The target is a SnoaL-like polyketide cyclase from Actinomycetes.

Target sequence: MATEGQMNVPRRYRATGPHETRQLIAKIRTAFPDAKFALQQRIEDDKGGVAFVWSVRGTHSGEVDGYSPTGAPATMTIVTSAITAPSGAR

Starting nanobody, numbered sequentially along the chain: EVQLVESGGGLVQPGGSLTLSCAASGFTFSNFLMAWYRQAPGKKRELVAGIDTDSGTKYMDSVKGRFTISRDNAKNSVYLQMNSLRAEDTAVYYCAAFAIDEGVKEYWGQGTLVTVSS

All structures and binding changes described here are computed predictions, not laboratory measurements.

## Trial 1: A99G/E102Y

The starting nanobody is the first parent, the design against which mutations are judged. In its CDR3 loop, Ala99 grazes target Trp54, and Glu102 lightly touches target Arg22 and Ile25. With A99G/E102Y, the modelled interaction is about as strong as before, and the parent stays.

Both new residues make only light contact, with Tyr102 also reaching target Arg29. Binder Asp101 gains a backbone hydrogen bond to that arginine, while binder Trp108 loses its contact with target Arg42.

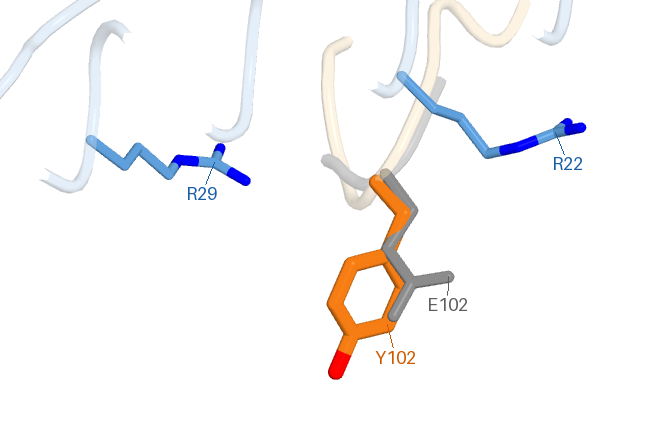
E102Y beside target Arg22 and Arg29, with the old side chain in gray, the new one in orange and target residues in blue. Only one of the repeated predictions is pictured each time, with dashes for its possible hydrogen bonds; some don't hold up in repeat predictions, and the text doesn't count them.

## Trial 2: T53V

T53V swaps a hydroxyl for a methyl group at CDR2 Thr53, which has no lasting contact with the target. Predicted binding is essentially unchanged, and the mutation is set aside. Valine finds no steady partner either, which probably explains the result.

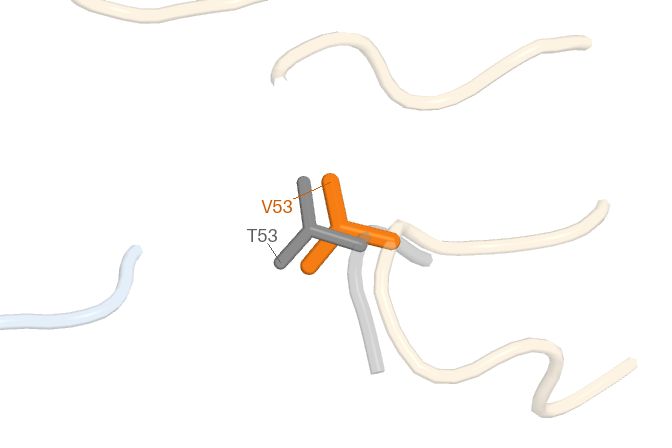
T53V, with no target residue near enough to be drawn.

## Trial 3: A99G

On its own, A99G removes the binder methyl group that lies near target Trp54. The modelled interaction holds level, so the parent is retained. Gly99 has no steady target contact, and the backbone hydrogen bond from binder Asp101 to target Arg29 appears again without evident benefit.

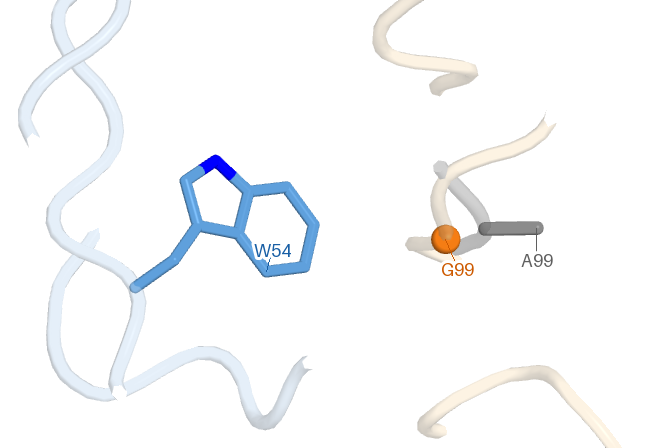
A99G near target Trp54.

## Trial 4: I100S/E102T

I100S/E102T puts two small polar residues into CDR3. Ile100 nestles against target Ile25, Phe37 and Trp54, whereas binder Glu102 only skims target Arg22 and Ile25. The pair is predicted to impair binding severely and is discarded.

The nanobody can no longer be placed reliably. Losing isoleucine from a hydrophobic patch is the likeliest cause, although the two mutations are not separated here.

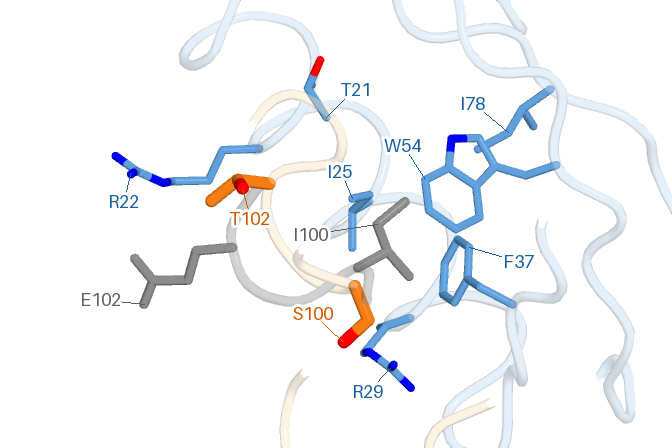
I100S/E102T with target Thr21, Arg22, Ile25, Arg29, Phe37, Trp54 and Ile78.

## Trial 5: S55G

S55G removes the side chain of CDR2 Ser55, which makes no persistent target contact. This has no appreciable effect on predicted binding and is not kept. Gly55 also stays clear of the target, suggesting that the interface asks little of this position.

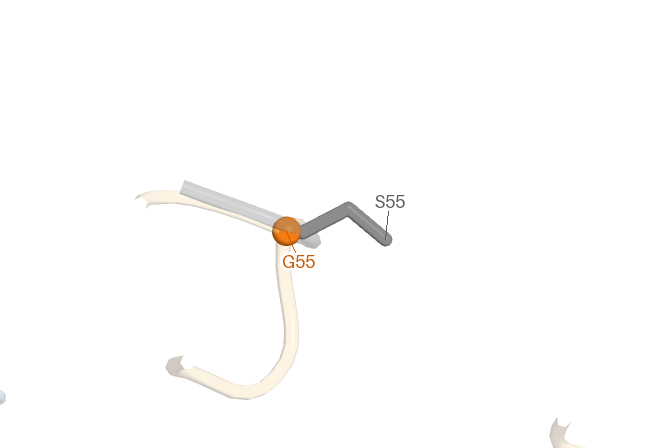
S55G, with no target residue within drawing range.

## Trial 6: K58W/D101I

K58W/D101I replaces two charged residues with hydrophobic ones. CDR2 Lys58 hydrogen bonds to the backbone of target Leu39 and Gln40, and CDR3 Asp101 brushes target Ile25. The modelled interaction gets much weaker, and the parent stands.

No dependable binding pose emerges. Tryptophan may be too bulky and rigid to reach the target backbone as lysine does, but isoleucine could also disturb CDR3.

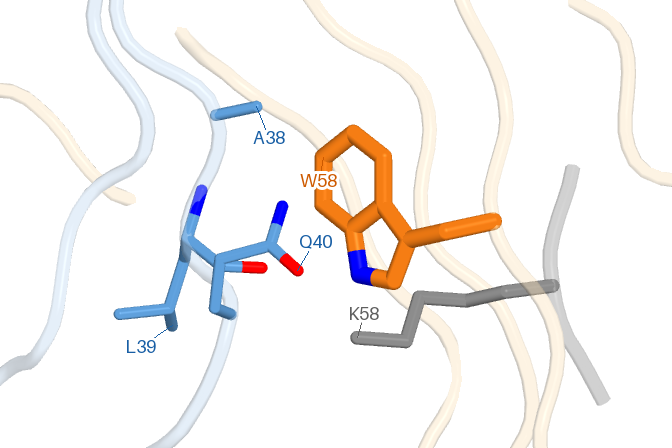
K58W beside target Ala38, Leu39 and Gln40.

## Trial 7: E102D/V104P

E102D/V104P alters CDR3 at Glu102, in light contact with target Arg22 and Ile25, and at Val104, which rests on target Phe52, Trp54 and Thr80. Together they are predicted to impair binding, and neither is kept.

Binder Asp102 and Asp101 form salt bridges with target Arg22 and Arg29, respectively. Pro104 still meets target Phe52 and Thr80 and adds Ser81 and Ala82, but leaves Trp54. The new charge pairs may not make up for that lost packing or for proline's constraint on the loop.

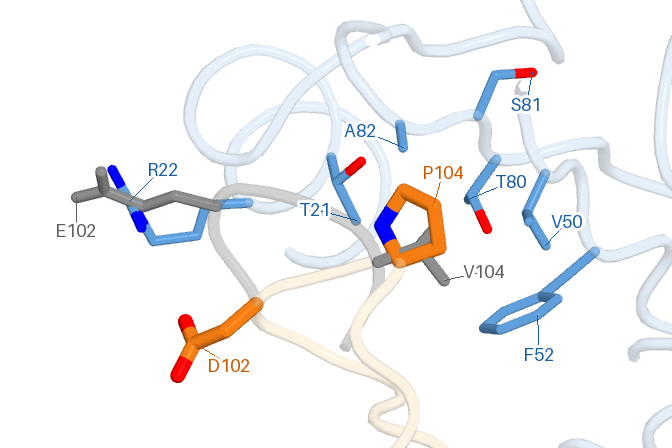
E102D/V104P, with the old binder laid onto the new pose, near target Thr21, Arg22, Val50, Phe52, Thr80, Ser81 and Ala82.

## Trial 8: L33T

L33T puts a smaller, more polar residue in place of CDR1 Leu33, which lies against target Ala38 and Leu39. The modelled interaction gets stronger, and this variant becomes the parent.

Thr33 keeps the contact with target Leu39, and binder Asp101 gains its backbone hydrogen bond to target Arg29. That bond brought no gain in trials 1 and 3, so a likelier explanation is that threonine suits this target strand, offering both a methyl group for packing and a hydroxyl for backbone hydrogen bonding.

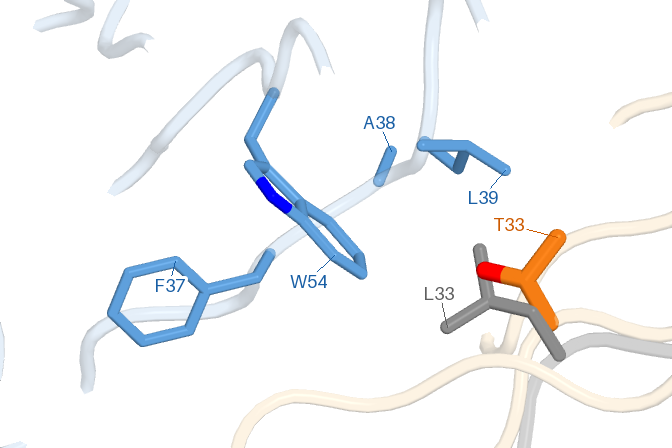
L33T with target Phe37, Ala38, Leu39 and Trp54.

## Trial 9: D54N

D54N neutralizes CDR2 Asp54, which forms salt bridges with target Lys36 and Arg57. Predicted binding stays about the same, and the parent keeps aspartate. Asn54 loses both bridges and has no steady contact in their place. They may contribute little, as is common when water competes for charged groups.

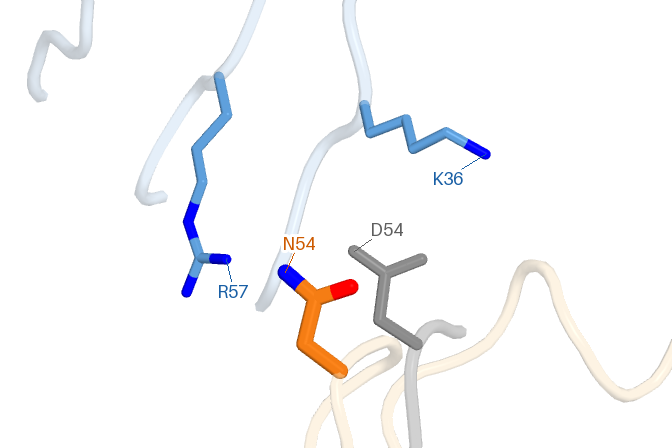
D54N near target Lys36 and Arg57.

## Trial 10: K58R

In this parent, binder Lys58 hydrogen bonds to the backbone of target Gln40. K58R leaves the strength of the modelled interaction much as it was and is not adopted. Arg58 preserves the bond and also leans against that glutamine, so either long, positive hydrogen bond donor seems to serve.

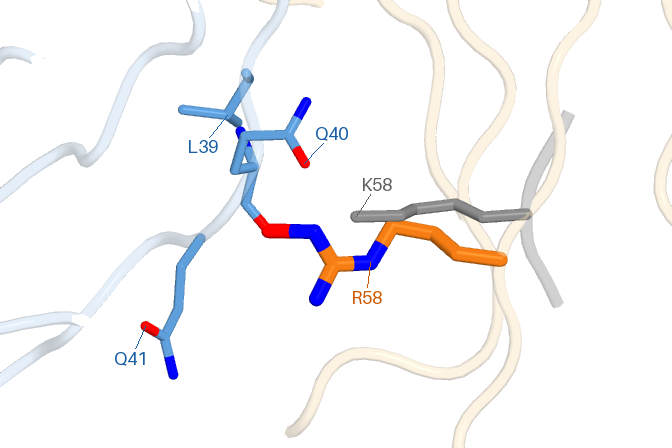
K58R alongside target Leu39, Gln40 and Gln41.

## Trial 11: D101N

D101N removes the charge of binder Asp101, which has a backbone hydrogen bond to target Arg29. The mutation is predicted neither to improve nor to impair binding, and the parent stays. Asn101 merely grazes target Ile25 and Arg29, suggesting that neither the charge nor the bond is essential.

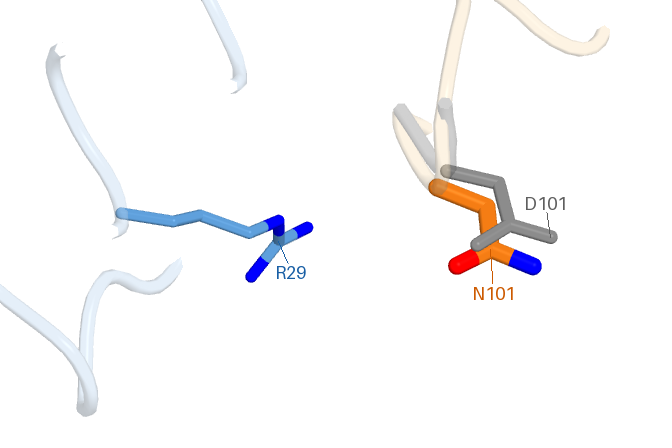
D101N beside target Arg29.

## Trial 12: E106D

E106D shortens CDR3 Glu106, which forms a salt bridge with target Arg42 and lies against target Phe52. The result is a far weaker modelled interaction, so glutamate stays.

The variant has no reliable placement on the target. Since the charge is unchanged, reach probably matters: one methylene less may prevent the side chain from pairing with the arginine while covering the aromatic ring.

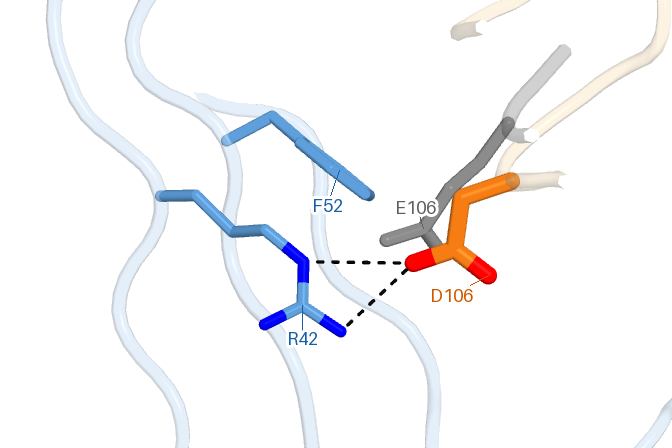
E106D with target Arg42 and Phe52.

## Trial 13: A99G

A99G returns, now in the parent carrying L33T, where Ala99 still just brushes target Trp54. This time it is predicted to improve binding, and it joins the parent.

Gly99 makes the same faint contact, so its contacts do not explain the gain. Glycine's backbone freedom may help CDR3 settle once binder position 33 is smaller. Comparison with trial 3 shows that a mutation's effect can depend on its background.

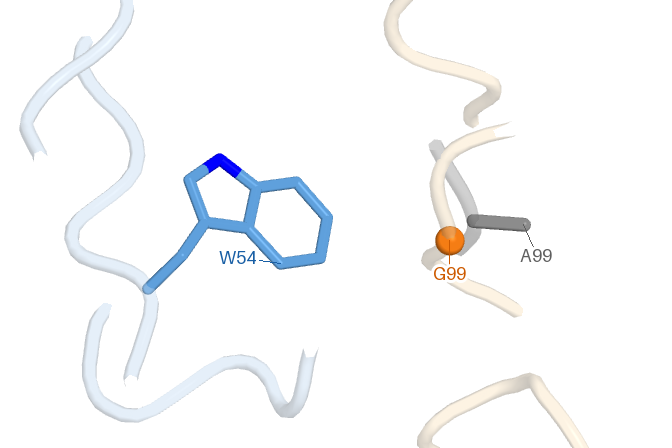
A99G beside target Trp54.

## Trial 14: E102D

E102D shortens binder Glu102, which lightly touches target Arg22, Ile25 and Arg29. Predicted binding hardly moves, and the parent is unchanged. Asp102 retains only a glancing contact with target Arg29. This tolerance points toward V104P as the problem in trial 7, though the parent there was different.

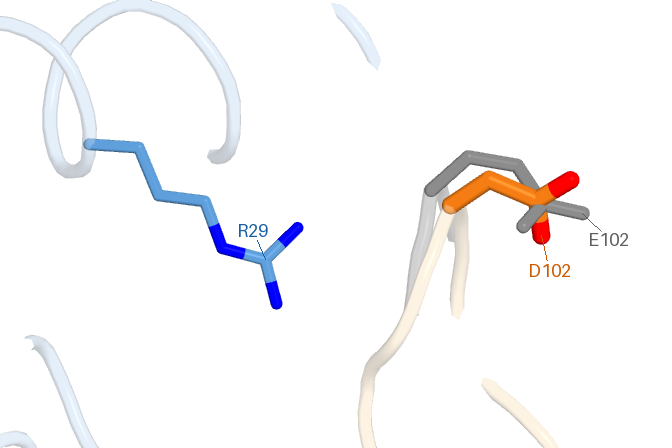
E102D near target Arg29.

## Trial 15: I100R

I100R introduces a positive charge at binder Ile100, which sits against target Ile25, Phe37 and Trp54 and now has a backbone hydrogen bond to target Arg29. The modelled interaction weakens sharply, and the mutation is dropped.

Arg100 reaches the same hydrophobic residues but brings its charge close to target Arg29. The pose shifts, and although new contacts form elsewhere, binder Thr33 loses a hydrogen bond to the target Leu39 backbone, binder Asp101 loses its bond to target Arg29, and binder Val104 leaves target Trp54. Repulsion and the cost of burying a charge are plausible causes.

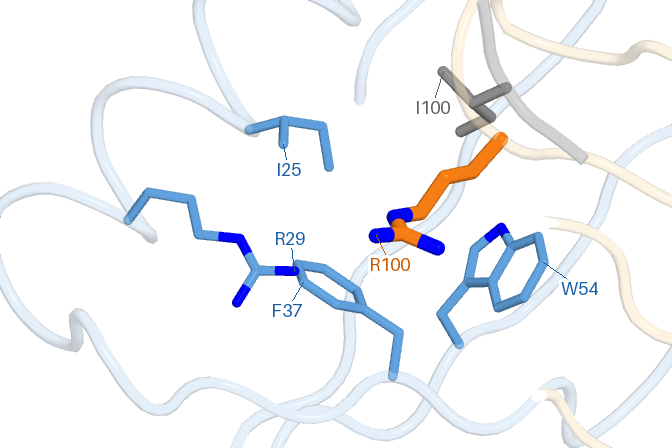
I100R, with the old binder laid onto the new pose, among target Ile25, Arg29, Phe37 and Trp54.

## Trial 16: E102Y

E102Y places an aromatic ring at binder Glu102, which skims target Arg22, Ile25 and Arg29. No real change in binding is predicted, and the parent stays. Tyr102 touches the same residues just as lightly, consistent with a tolerant position at the interface's edge.

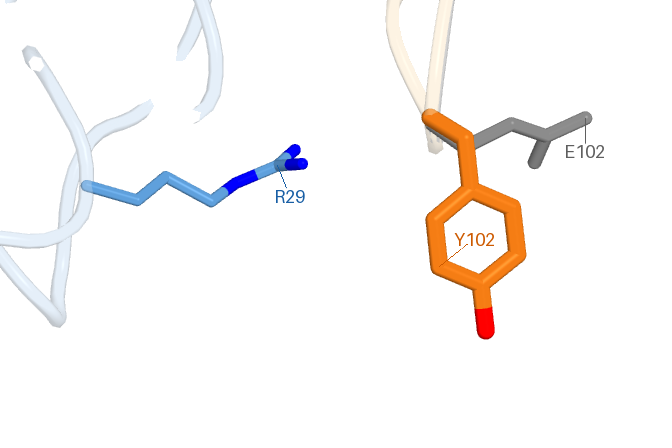
E102Y beside target Arg29.

## Trial 17: F32Y/T53V

F32Y/T53V changes CDR1 Phe32, which has no steady target contact, and CDR2 Thr53, which now grazes target Phe37. The pair strengthens the modelled interaction, and both mutations pass into the parent.

Tyr32 remains without a partner, while Val53 settles against target Ala38. That small hydrophobic contact could explain the gain. However, T53V alone made no difference in the starting design and F32Y is not isolated, so the credit belongs to the pair.

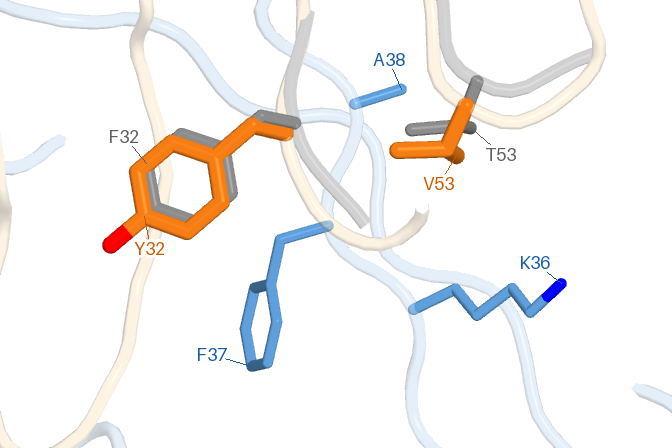
F32Y/T53V with target Lys36, Phe37 and Ala38.

## Trial 18: D52Y/E106F

D52Y/E106F exchanges two acidic binder residues for aromatic ones. Asp52 rests on target Ala38, and Glu106 pairs with target Arg42 while contacting Phe52. Binding is predicted to be greatly impaired, and the parent is retained.

The complex cannot be modelled with confidence. Losing the Glu106 salt bridge would fit the sensitivity seen in trial 12, though crowding by Tyr52 may also contribute.

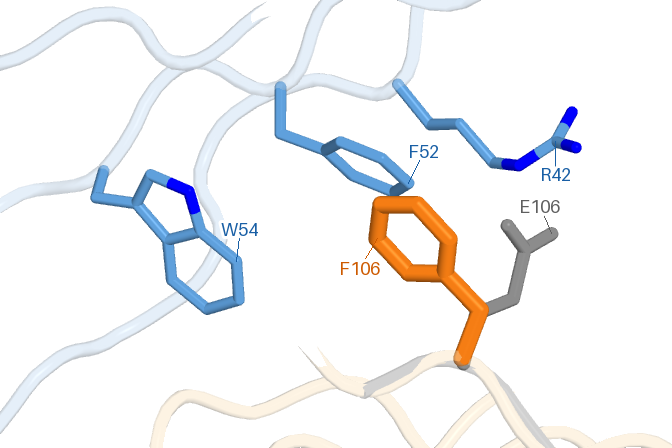
E106F, with the variant laid onto the earlier design's pose, near target Arg42, Phe52 and Trp54.

## Trial 19: F98D/I100L

F98D/I100L changes two hydrophobic CDR3 residues. Phe98 lies against target Leu39, Arg42 and Phe52, and binder Ile100 against target Ile25, Phe37 and Trp54. The modelled interaction becomes far weaker, and both mutations are discarded.

Asp98 contacts only target Leu39. Leu100 keeps the hydrophobic partners, but binder positions 100 and 101 lose their backbone hydrogen bonds to target Arg29, and binder Val104 leaves target Thr80. Replacing a well-packed ring with a charge is probably costly, although leucine's different branching may matter too.

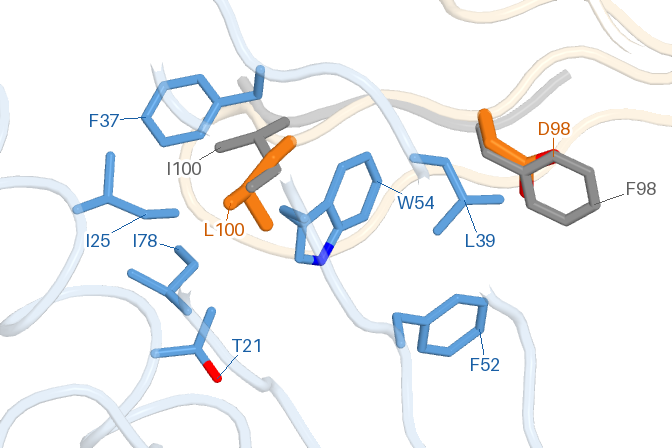
F98D/I100L with target Thr21, Ile25, Phe37, Leu39, Phe52, Trp54 and Ile78.

## The resulting design

The best design is the variant from trial 17. It carries F32Y/L33T/T53V/A99G and is predicted to bind far better than the starting nanobody.

Final sequence: EVQLVESGGGLVQPGGSLTLSCAASGFTFSNYTMAWYRQAPGKKRELVAGIDVDSGTKYMDSVKGRFTISRDNAKNSVYLQMNSLRAEDTAVYYCAAFGIDEGVKEYWGQGTLVTVSS

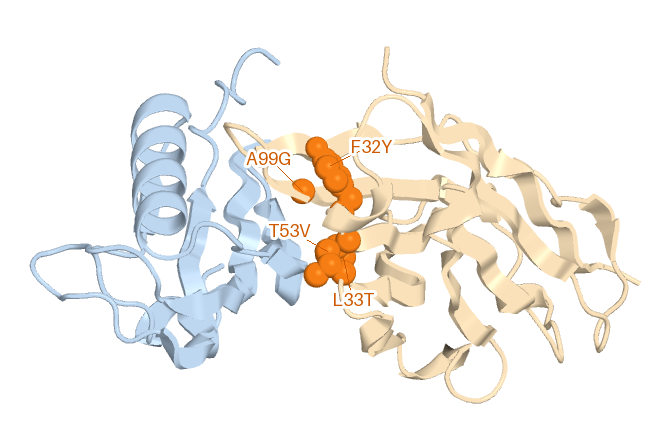
The whole final complex, with the target in pale blue, the binder in pale orange and side chains that differ from the start as orange spheres.

The predictions favor a hydrophobic CDR3 surface: aromatic Phe98 against target Leu39, Arg42 and Phe52, branched Ile100 against target Ile25, Phe37 and Trp54, and compact Val104 against target Phe52, Trp54 and Thr80. Beside these, binder position 106 appears to need glutamate's full length to pair with target Arg42.

Along the target strand from Ala38 to Gln40, they favor a small hydrogen bonding threonine at binder position 33 and accept lysine or arginine at 58. In the binder, Gly99 helps once Thr33 is present, and Val53 helps in combination with Tyr32. Binder positions 54, 55, 101 and 102 tolerate the single mutations tried, so their side chains seem less important.

The changes to avoid, on these predictions, are a positive charge at binder position 100 and a shorter acid at 106. Serine at 100, aspartate at 98, proline at 104 and aromatic residues at 52, 58 or 106 are also suspect, although each was tested only alongside another mutation.